# A nanobody against a Burkholderiales phage tail protein

An arginine stands among aspartates on a helix of this phage tail protein from Burkholderiales, a positive charge in a largely acidic site. The binder is a nanobody with three binding loops, CDR1 to CDR3, numbered sequentially rather than by an antibody scheme. All structures and outcomes here are a model's predictions, plausible but untested by experiment.

Target: MAFNLTPTETFKETVTVNVKQANGGWKQDSYIGEFKRASEEERKALAALSDVDLVRDRLVGWSMKDDNKNDVPFTPENLDALCSFTAAVRETAVTFWQANLGAKQKN

Starting nanobody: QVQLVESGGGLVQPGRSLRLSCAASGYGLSRYSKAWYRQAPGKQRELVASILINDVPFYADSVKGRFTISRDNGKNTVYLQMNSLKPEDTAVYYCNVRNELYWGQGTQVTVSS

Backbone model:
Amino acid sequence: MAFNLTPTETFKETVTVNVKQANGGWKQDSYIGEFKRASEEERKALAALSDVDLVRDRLVGWSMKDDNKNDVPFTPENLDALCSFTAAVRETAVTFWQANLGAKQKN
Amino acid sequence: QVQLVESGGGLVQPGRSLRLSCAASGYGLSRYSKAWYRQAPGKQRELVASILINDVPFYADSVKGRFTISRDNGKNTVYLQMNSLKPEDTAVYYCNVRNELYWGQGTQVTVSS
Repeated sequence: MAFNLTPTETFKETVTVNVKQANGGWKQDSYIGEFKRASEEERKALAALSDVDLVRDRLVGWSMKDDNKNDVPFTPENLDALCSFTAAVRETAVTFWQANLGAKQKN
Repeated sequence: QVQLVESGGGLVQPGRSLRLSCAASGYGLSRYSKAWYRQAPGKQRELVASILINDVPFYADSVKGRFTISRDNGKNTVYLQMNSLKPEDTAVYYCNVRNELYWGQGTQVTVSS
């Protein structure tokens, strides 16, 4: 058994967002985000950021498809769109903290 | 369009100082953190310093106490003040905006006697 003191600089995690629909139902959307790991030194300063500022700082890539199965590229414009979508940016920030702190997502 | 232009590199003797500048132009860049990375020949690119949107700076252990990251009031230009330079600081220095999304072309810093 071993303990690696030098974890990877980034990690990937699935972000899942429940989206309220015009018909009153729910749709579950997801993407795989690539996140910049936060060190203990950084943690306090990052925790003081808004969800939007945190996501802009820590989300460094994604694997994302639209409803037509087309790739949604990681671009400034698409990141701005994600950040304007309140539920998406919040779940992205929550996912980042859960994964960075070692809390596994529940299935 | 986003453009990043680094300047201020050069050849200097150990113990001297240099100040690097990165002029950034483009929509919304003040909303993002900025960073300096460096890459020496045959090595991976490494973080040197970063500054968060709330102006909190972070430094690699190898440069703490010697280097200072800062930015101007408009948050469009980021600086790296490099004091007490060592041969180990020899590298190409890159400016980064939007957490590795945009990179400059780099500026060479060479520290040798």

Each mutant is made from the running best and compared with it. Swaps are always in the nanobody.

## CDR2 and the target's helices

Problem: What do Ile53Val in CDR2 and Arg98Gly in CDR3 do together?

Solution: The mutant ranks higher and becomes the running best. Val53 rests against the target's Asp53, as isoleucine did. Arg98 only grazed the target's Pro76 and Leu79, and glycine makes no lasting contact. These contacts do not explain the gain, and neither swap can be credited alone.

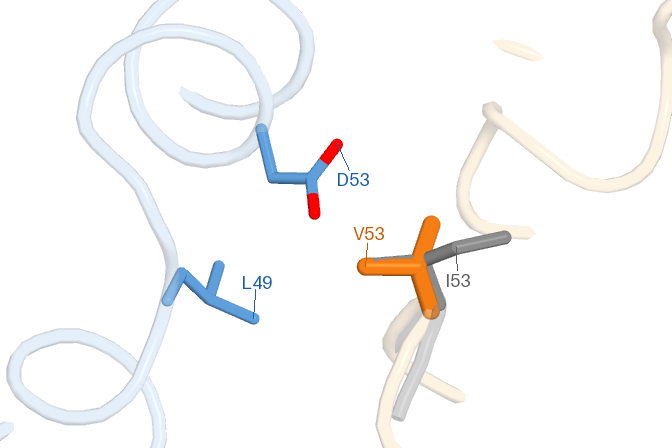
Ile53Val beside target Leu49 and Asp53, with the old side chain gray, the new one orange and target residues blue. In every panel, a dashed line is a polar contact in that particular model; the discussion ignores those that don't recur across predictions.

Problem: How does Leu52Ile fare?

Solution: It ranks lower. Leucine lies against the target's Ala45 and Leu46, while isoleucine keeps Ala45 but trades Leu46 for Leu49. Both are hydrophobic, so the position of the branch probably matters.

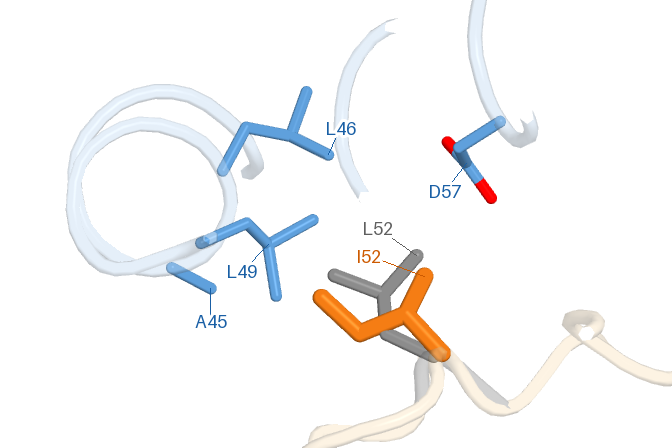
Leu52Ile with target Ala45, Leu46, Leu49 and Asp57.

Problem: What follows from Phe58Pro?

Solution: The predicted effect is strongly negative. Phe58 covers the target's Glu41, Glu42 and Ala45, whereas with proline the model cannot place the nanobody reliably. Proline lacks the broad aromatic face and may also distort the backbone.

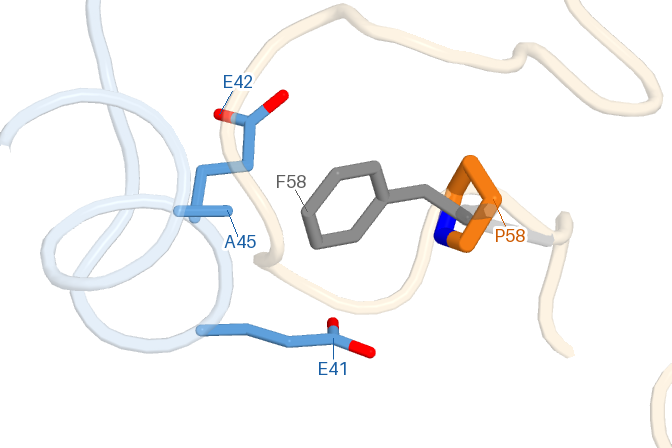
Phe58Pro laid onto the earlier design's pose, near target Glu41, Glu42 and Ala45.

Problem: And Phe58Arg?

Solution: This mutant is far less likely to bind, by the model. Arginine forms salt bridges with the target's Glu41 and Glu42, but packs only against Glu42. Pairing charges apparently cannot replace the ring's cover of the helix.

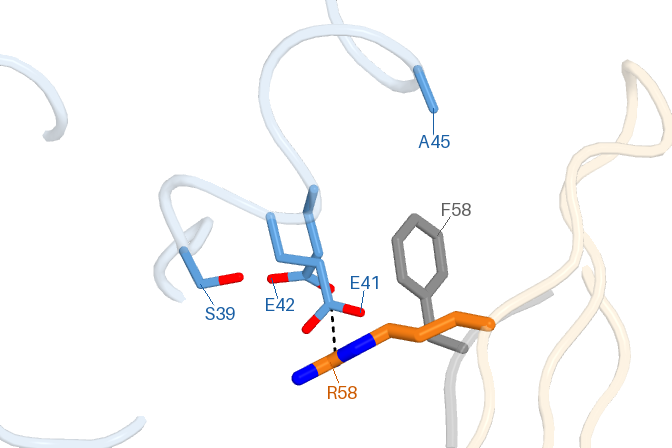
Phe58Arg with target Ser39, Glu41, Glu42 and Ala45.

Problem: What does Val53Lys do?

Solution: It ranks lower. Lysine keeps valine's contact with the target's Asp53 and adds a salt bridge to it. The cost of stripping water from the charges and restraining a flexible side chain may outweigh that attraction.

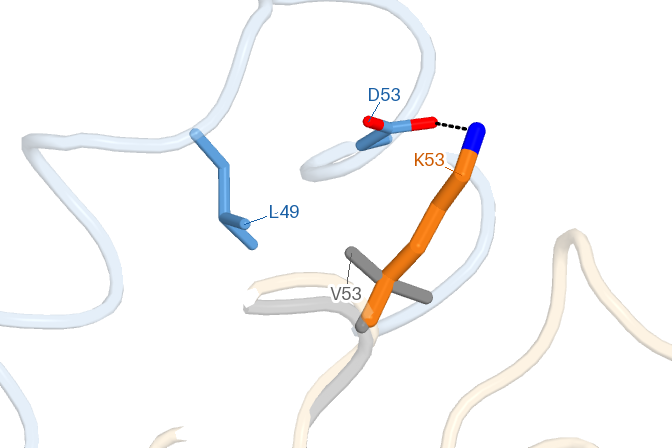
Val53Lys near target Leu49 and Asp53.

## Around the target's Asp57 and Glu41

Problem: What is the effect of Ser33Asn in CDR1?

Solution: The predicted effect is positive, and Asn33 joins the running best. Like serine, asparagine hydrogen-bonds to the target's Asp57, but it also packs against it. The nanobody's Asn99 gains contact with the target's Lys36 too. The larger polar group seems to fill this space more snugly.

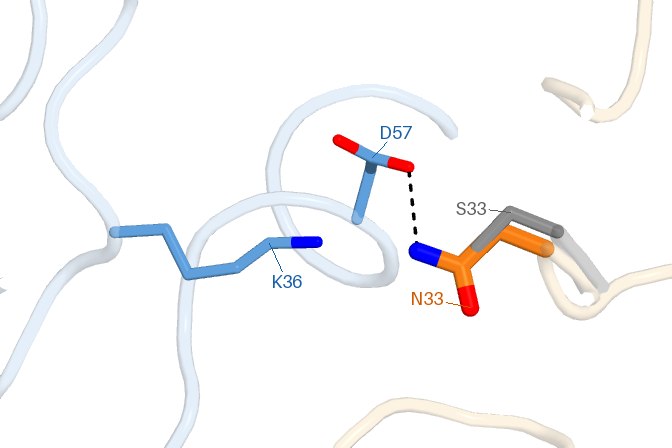
Ser33Asn with target Lys36 and Asp57.

Problem: How does Phe58Glu compare?

Solution: It ranks far lower, with no dependable binding arrangement. The swap replaces the ring lying on the target's Glu41, Glu42 and Ala45 with a negative charge, which the glutamates probably repel.

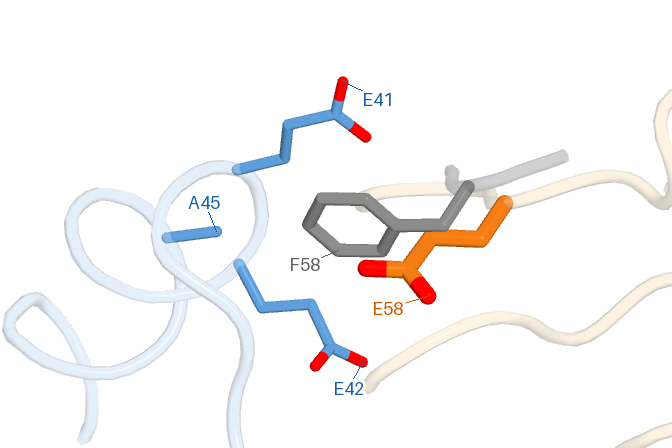
Phe58Glu near target Glu41, Glu42 and Ala45.

Problem: What comes of Tyr32Asp in CDR1 with Phe58Leu?

Solution: By the model, the pair is much less likely to bind, and its placement is uncertain. Tyr32 only brushed the target's Arg56, Pro76, Leu79 and Asp80. Losing the ring at 58 fits the earlier results, but an aspartate near the target's Asp80 could contribute too.

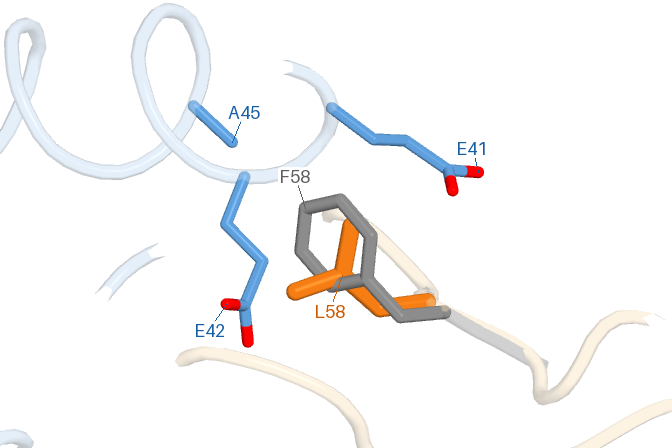
Phe58Leu beside target Glu41, Glu42 and Ala45.

## Around the target's Arg56 and its neighboring helix

Problem: What happens with Arg31Tyr in CDR1 and Asn99Tyr in CDR3?

Solution: The mutant ranks far lower, and the model settles on no clear complex. Arg31 lay along the target's Arg56 and made a salt bridge with Asp80. Asn99 hydrogen-bonded to the target's Lys36 and the backbone of Arg56 and Asp57, while touching Val60. Bulky, uncharged rings could disrupt either arrangement.

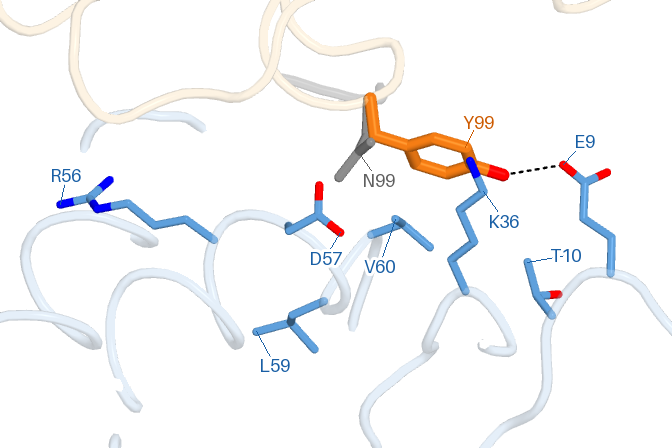
Asn99Tyr among target Glu9, Thr10, Lys36, Arg56, Asp57, Leu59 and Val60.

Problem: What does Phe58His do?

Solution: Its predicted effect is strongly negative, leaving no trustworthy pose. Histidine is aromatic, but smaller and more polar than phenylalanine. Covering the target's Glu41, Glu42 and Ala45 seems to take a larger, more hydrophobic ring.

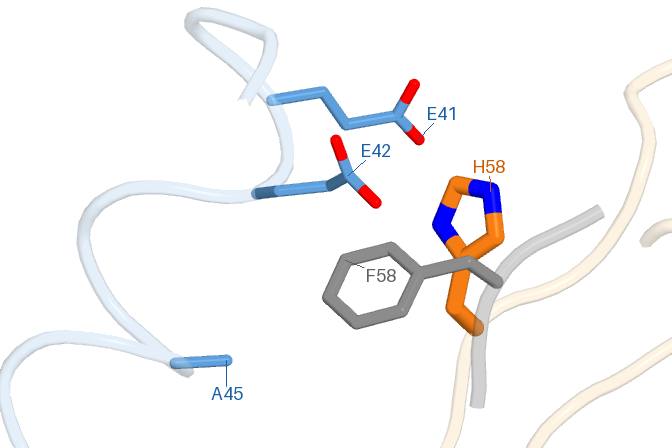
Phe58His with target Glu41, Glu42 and Ala45.

Problem: How does Asn54Val in CDR2 turn out?

Solution: It ranks far lower. Asparagine sits against the target's Leu49, and with valine the model finds no convincing fit. That hydrophobic neighbor does not explain the loss. Asparagine may support a loop turn that branched valine adopts poorly.

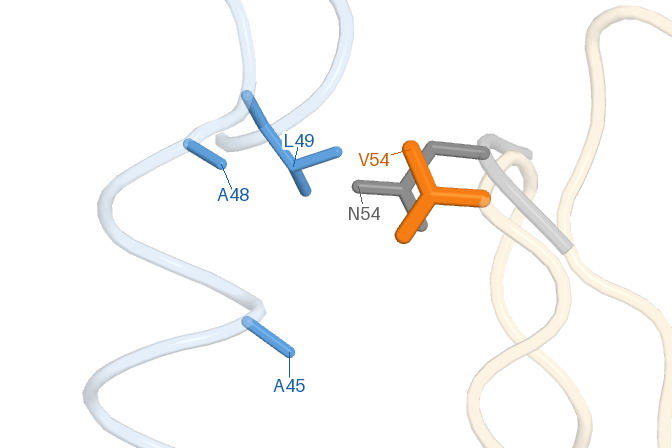
Asn54Val near target Ala45, Ala48 and Leu49.

Problem: What about Arg31Thr?

Solution: The model makes binding far less likely. Threonine loses the salt bridge to the target's Asp80 and scarcely reaches Arg56. Arginine's length and charge appear worth the repulsion it faces from Arg56.

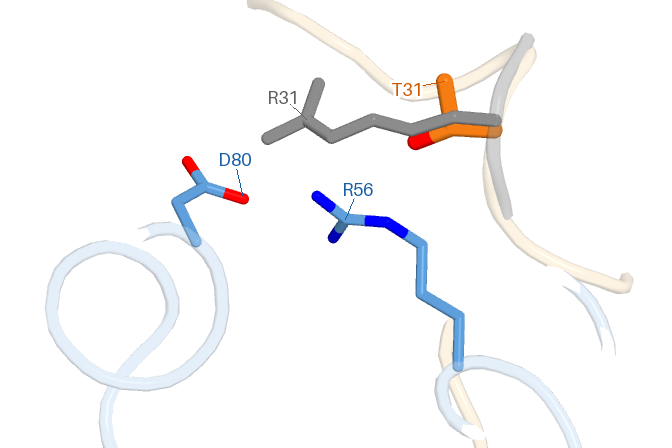
Arg31Thr with target Arg56 and Asp80.

## The Pro76 patch and the CDR2 face

Problem: Where does Leu101Phe in CDR3 rank?

Solution: It ranks higher and is carried forward as the running best. Leucine touched the target's Phe74 and Pro76, and phenylalanine extends this to Thr75 and Leu79. A broad ring plausibly buries more of this mostly hydrophobic patch.

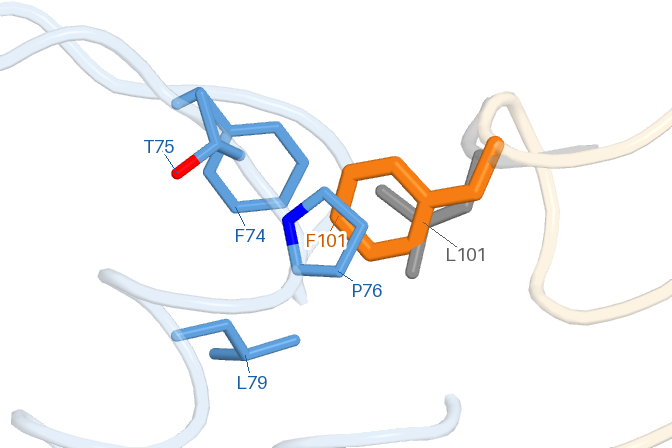
Leu101Phe against target Phe74, Thr75, Pro76 and Leu79.

Problem: What does Leu52Lys bring?

Solution: The predicted effect is negative. Lysine keeps contact with the target's Leu46 and forms salt bridges with Glu42 and Asp57, but loses Ala45 and approaches the positive Arg58. As with isoleucine, part of leucine's fit is lost, which may be the common cause.

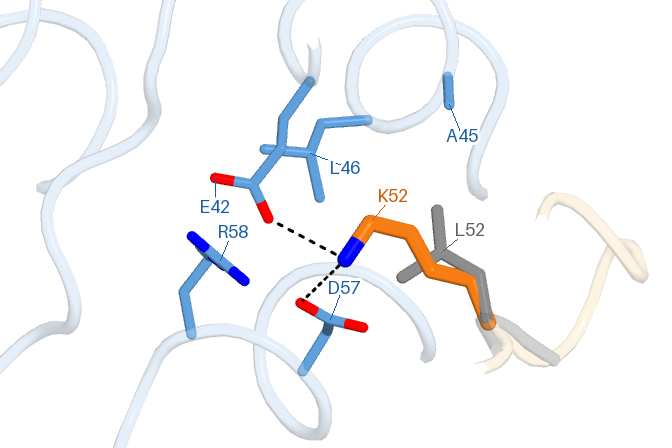
Leu52Lys among target Glu42, Ala45, Leu46, Asp57 and Arg58.

Problem: How do Leu52Asp and Phe58Thr fare together?

Solution: They rank far lower, with no reliable docking. Both hydrophobic side chains resting on the target's Ala45 give way to small polar ones, and the aspartate brings negative charge to an acidic surface. Their separate costs are unknown.

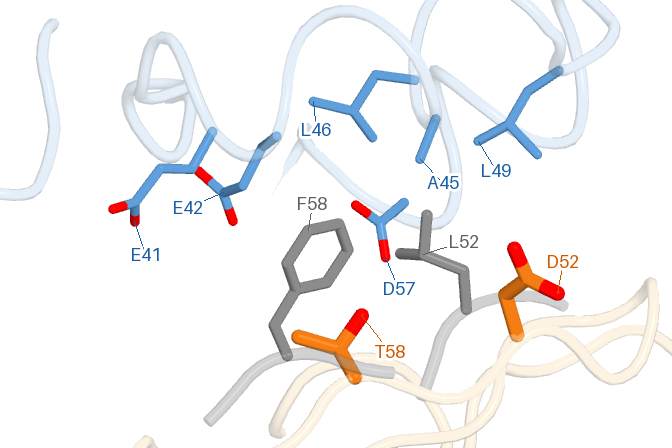
Leu52Asp and Phe58Thr with target Glu41, Glu42, Ala45, Leu46, Leu49 and Asp57.

## CDR3 and its CDR1 neighbors

Problem: What results from Asn99Asp with Tyr102Gln?

Solution: The mutant is much less likely to bind, by the model, and its pose is unresolved. Aspartate lacks the amide hydrogens that Asn99 probably donates to the backbone of the target's Arg56 and Asp57. Glutamine removes the ring that lay on the target's Pro76. Either loss could matter.

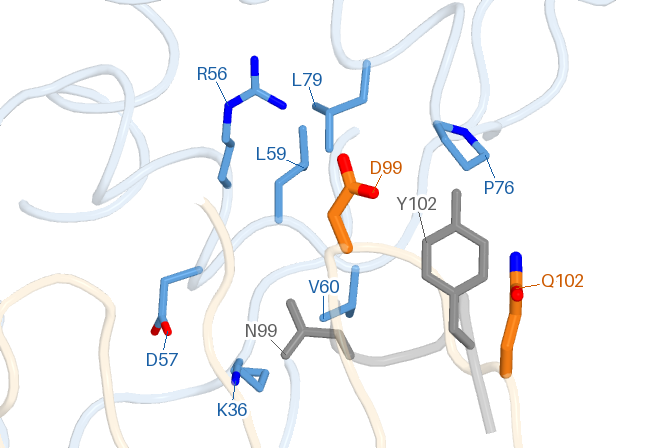
Asn99Asp and Tyr102Gln laid onto the earlier design's pose, with target Lys36, Arg56, Asp57, Leu59, Val60, Pro76 and Leu79.

Problem: What is the effect of Phe101Met?

Solution: It ranks far lower. Methionine still reaches the target's Phe74, Pro76 and Leu79, losing only Thr75. That seems little for so large a drop, but phenylalanine's lead over both leucine and methionine suggests that a flat, rigid ring matters.

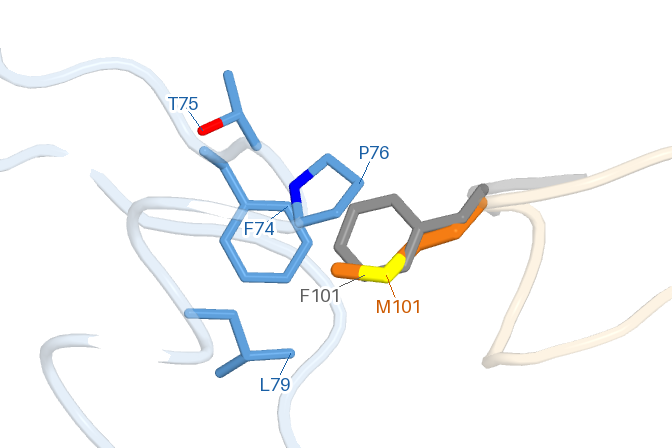
Phe101Met at target Phe74, Thr75, Pro76 and Leu79.

Problem: What do Asn33Tyr and Asn99Leu do?

Solution: Their predicted effect is strongly negative. Tyr33 still leans on the target's Asp57, but hydrogen-bonds to Lys36 instead. Leu99 keeps contact with the target's Val60 and loses the bonds to Lys36 and the Arg56 and Asp57 backbone. The depleted polar network is a likely cause, though neither swap is isolated.

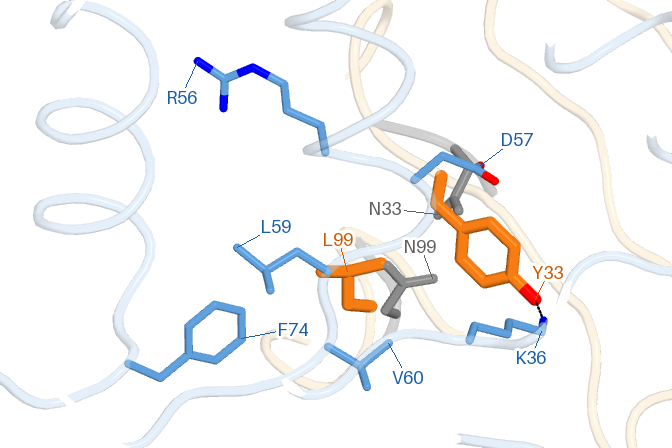
Asn99Leu and Asn33Tyr with target Lys36, Arg56, Asp57, Leu59, Val60 and Phe74.

Problem: How does Tyr32Ile with Phe101Gly compare?

Solution: It ranks far lower. Neither new residue stays in contact with the target. The nanobody's Arg31 stops packing on Arg56, and its Asn99 loses the bond to Lys36 while gaining one to the target's Leu59 backbone. Since Tyr32 made only glancing contact, uncovering the Pro76 patch is the likelier cause, but this remains an inference.

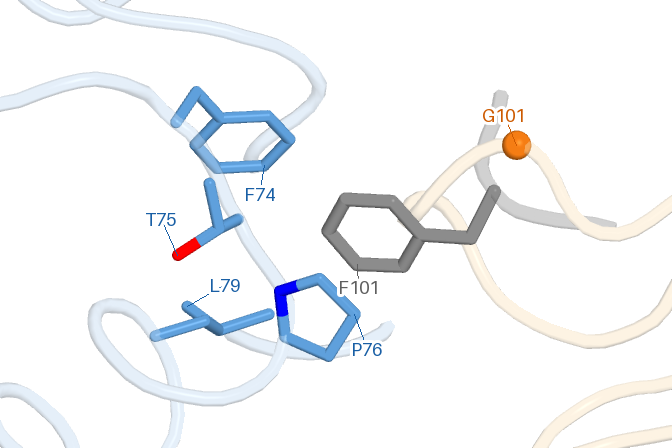
Phe101Gly beside target Phe74, Thr75, Pro76 and Leu79.

## What this target wants

The best design overall carries Ser33Asn, Ile53Val, Arg98Gly and Leu101Phe. It ranks far higher than the start, and its interface is predicted with confidence.

Final nanobody: QVQLVESGGGLVQPGRSLRLSCAASGYGLSRYNKAWYRQAPGKQRELVASILVNDVPFYADSVKGRFTISRDNGKNTVYLQMNSLKPEDTAVYYCNVGNEFYWGQGTQVTVSS

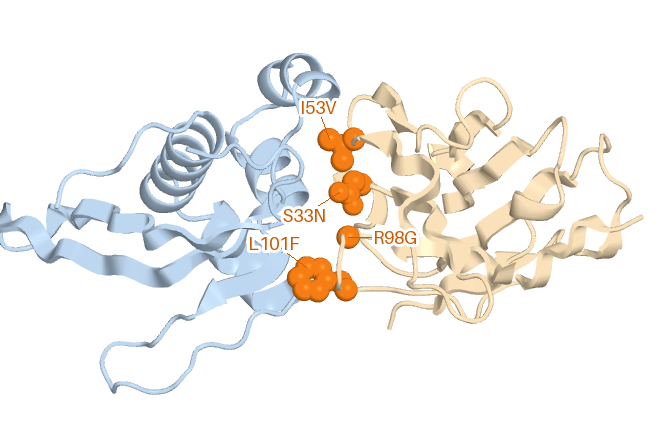
The whole final complex, with the target pale blue, the nanobody pale orange and side chains that differ from the start as orange spheres.

The predictions favor phenylalanine at nanobody position 58, over the target's Glu41, Glu42 and Ala45, and at 101, on the patch around Pro76. In CDR2 they also favor Leu52 against the target's Ala45 and Leu46, valine over lysine at 53, and asparagine over valine at 54.

The polar contacts appear to need the nanobody's Arg31 reaching Asp80 and its Asn33 bonding to Asp57. Asn99, which bonds to the target's Lys36 and backbone, looks worth keeping, although it is only ever changed alongside another residue.

The predictions argue against replacing either phenylalanine, shortening Arg31, or bringing negative charge to the acidic helices. They also discourage trading packing for charge pairs: positive residues at 52, 53 and 58 all form salt bridges, yet each ranks below the hydrophobic residue it replaces.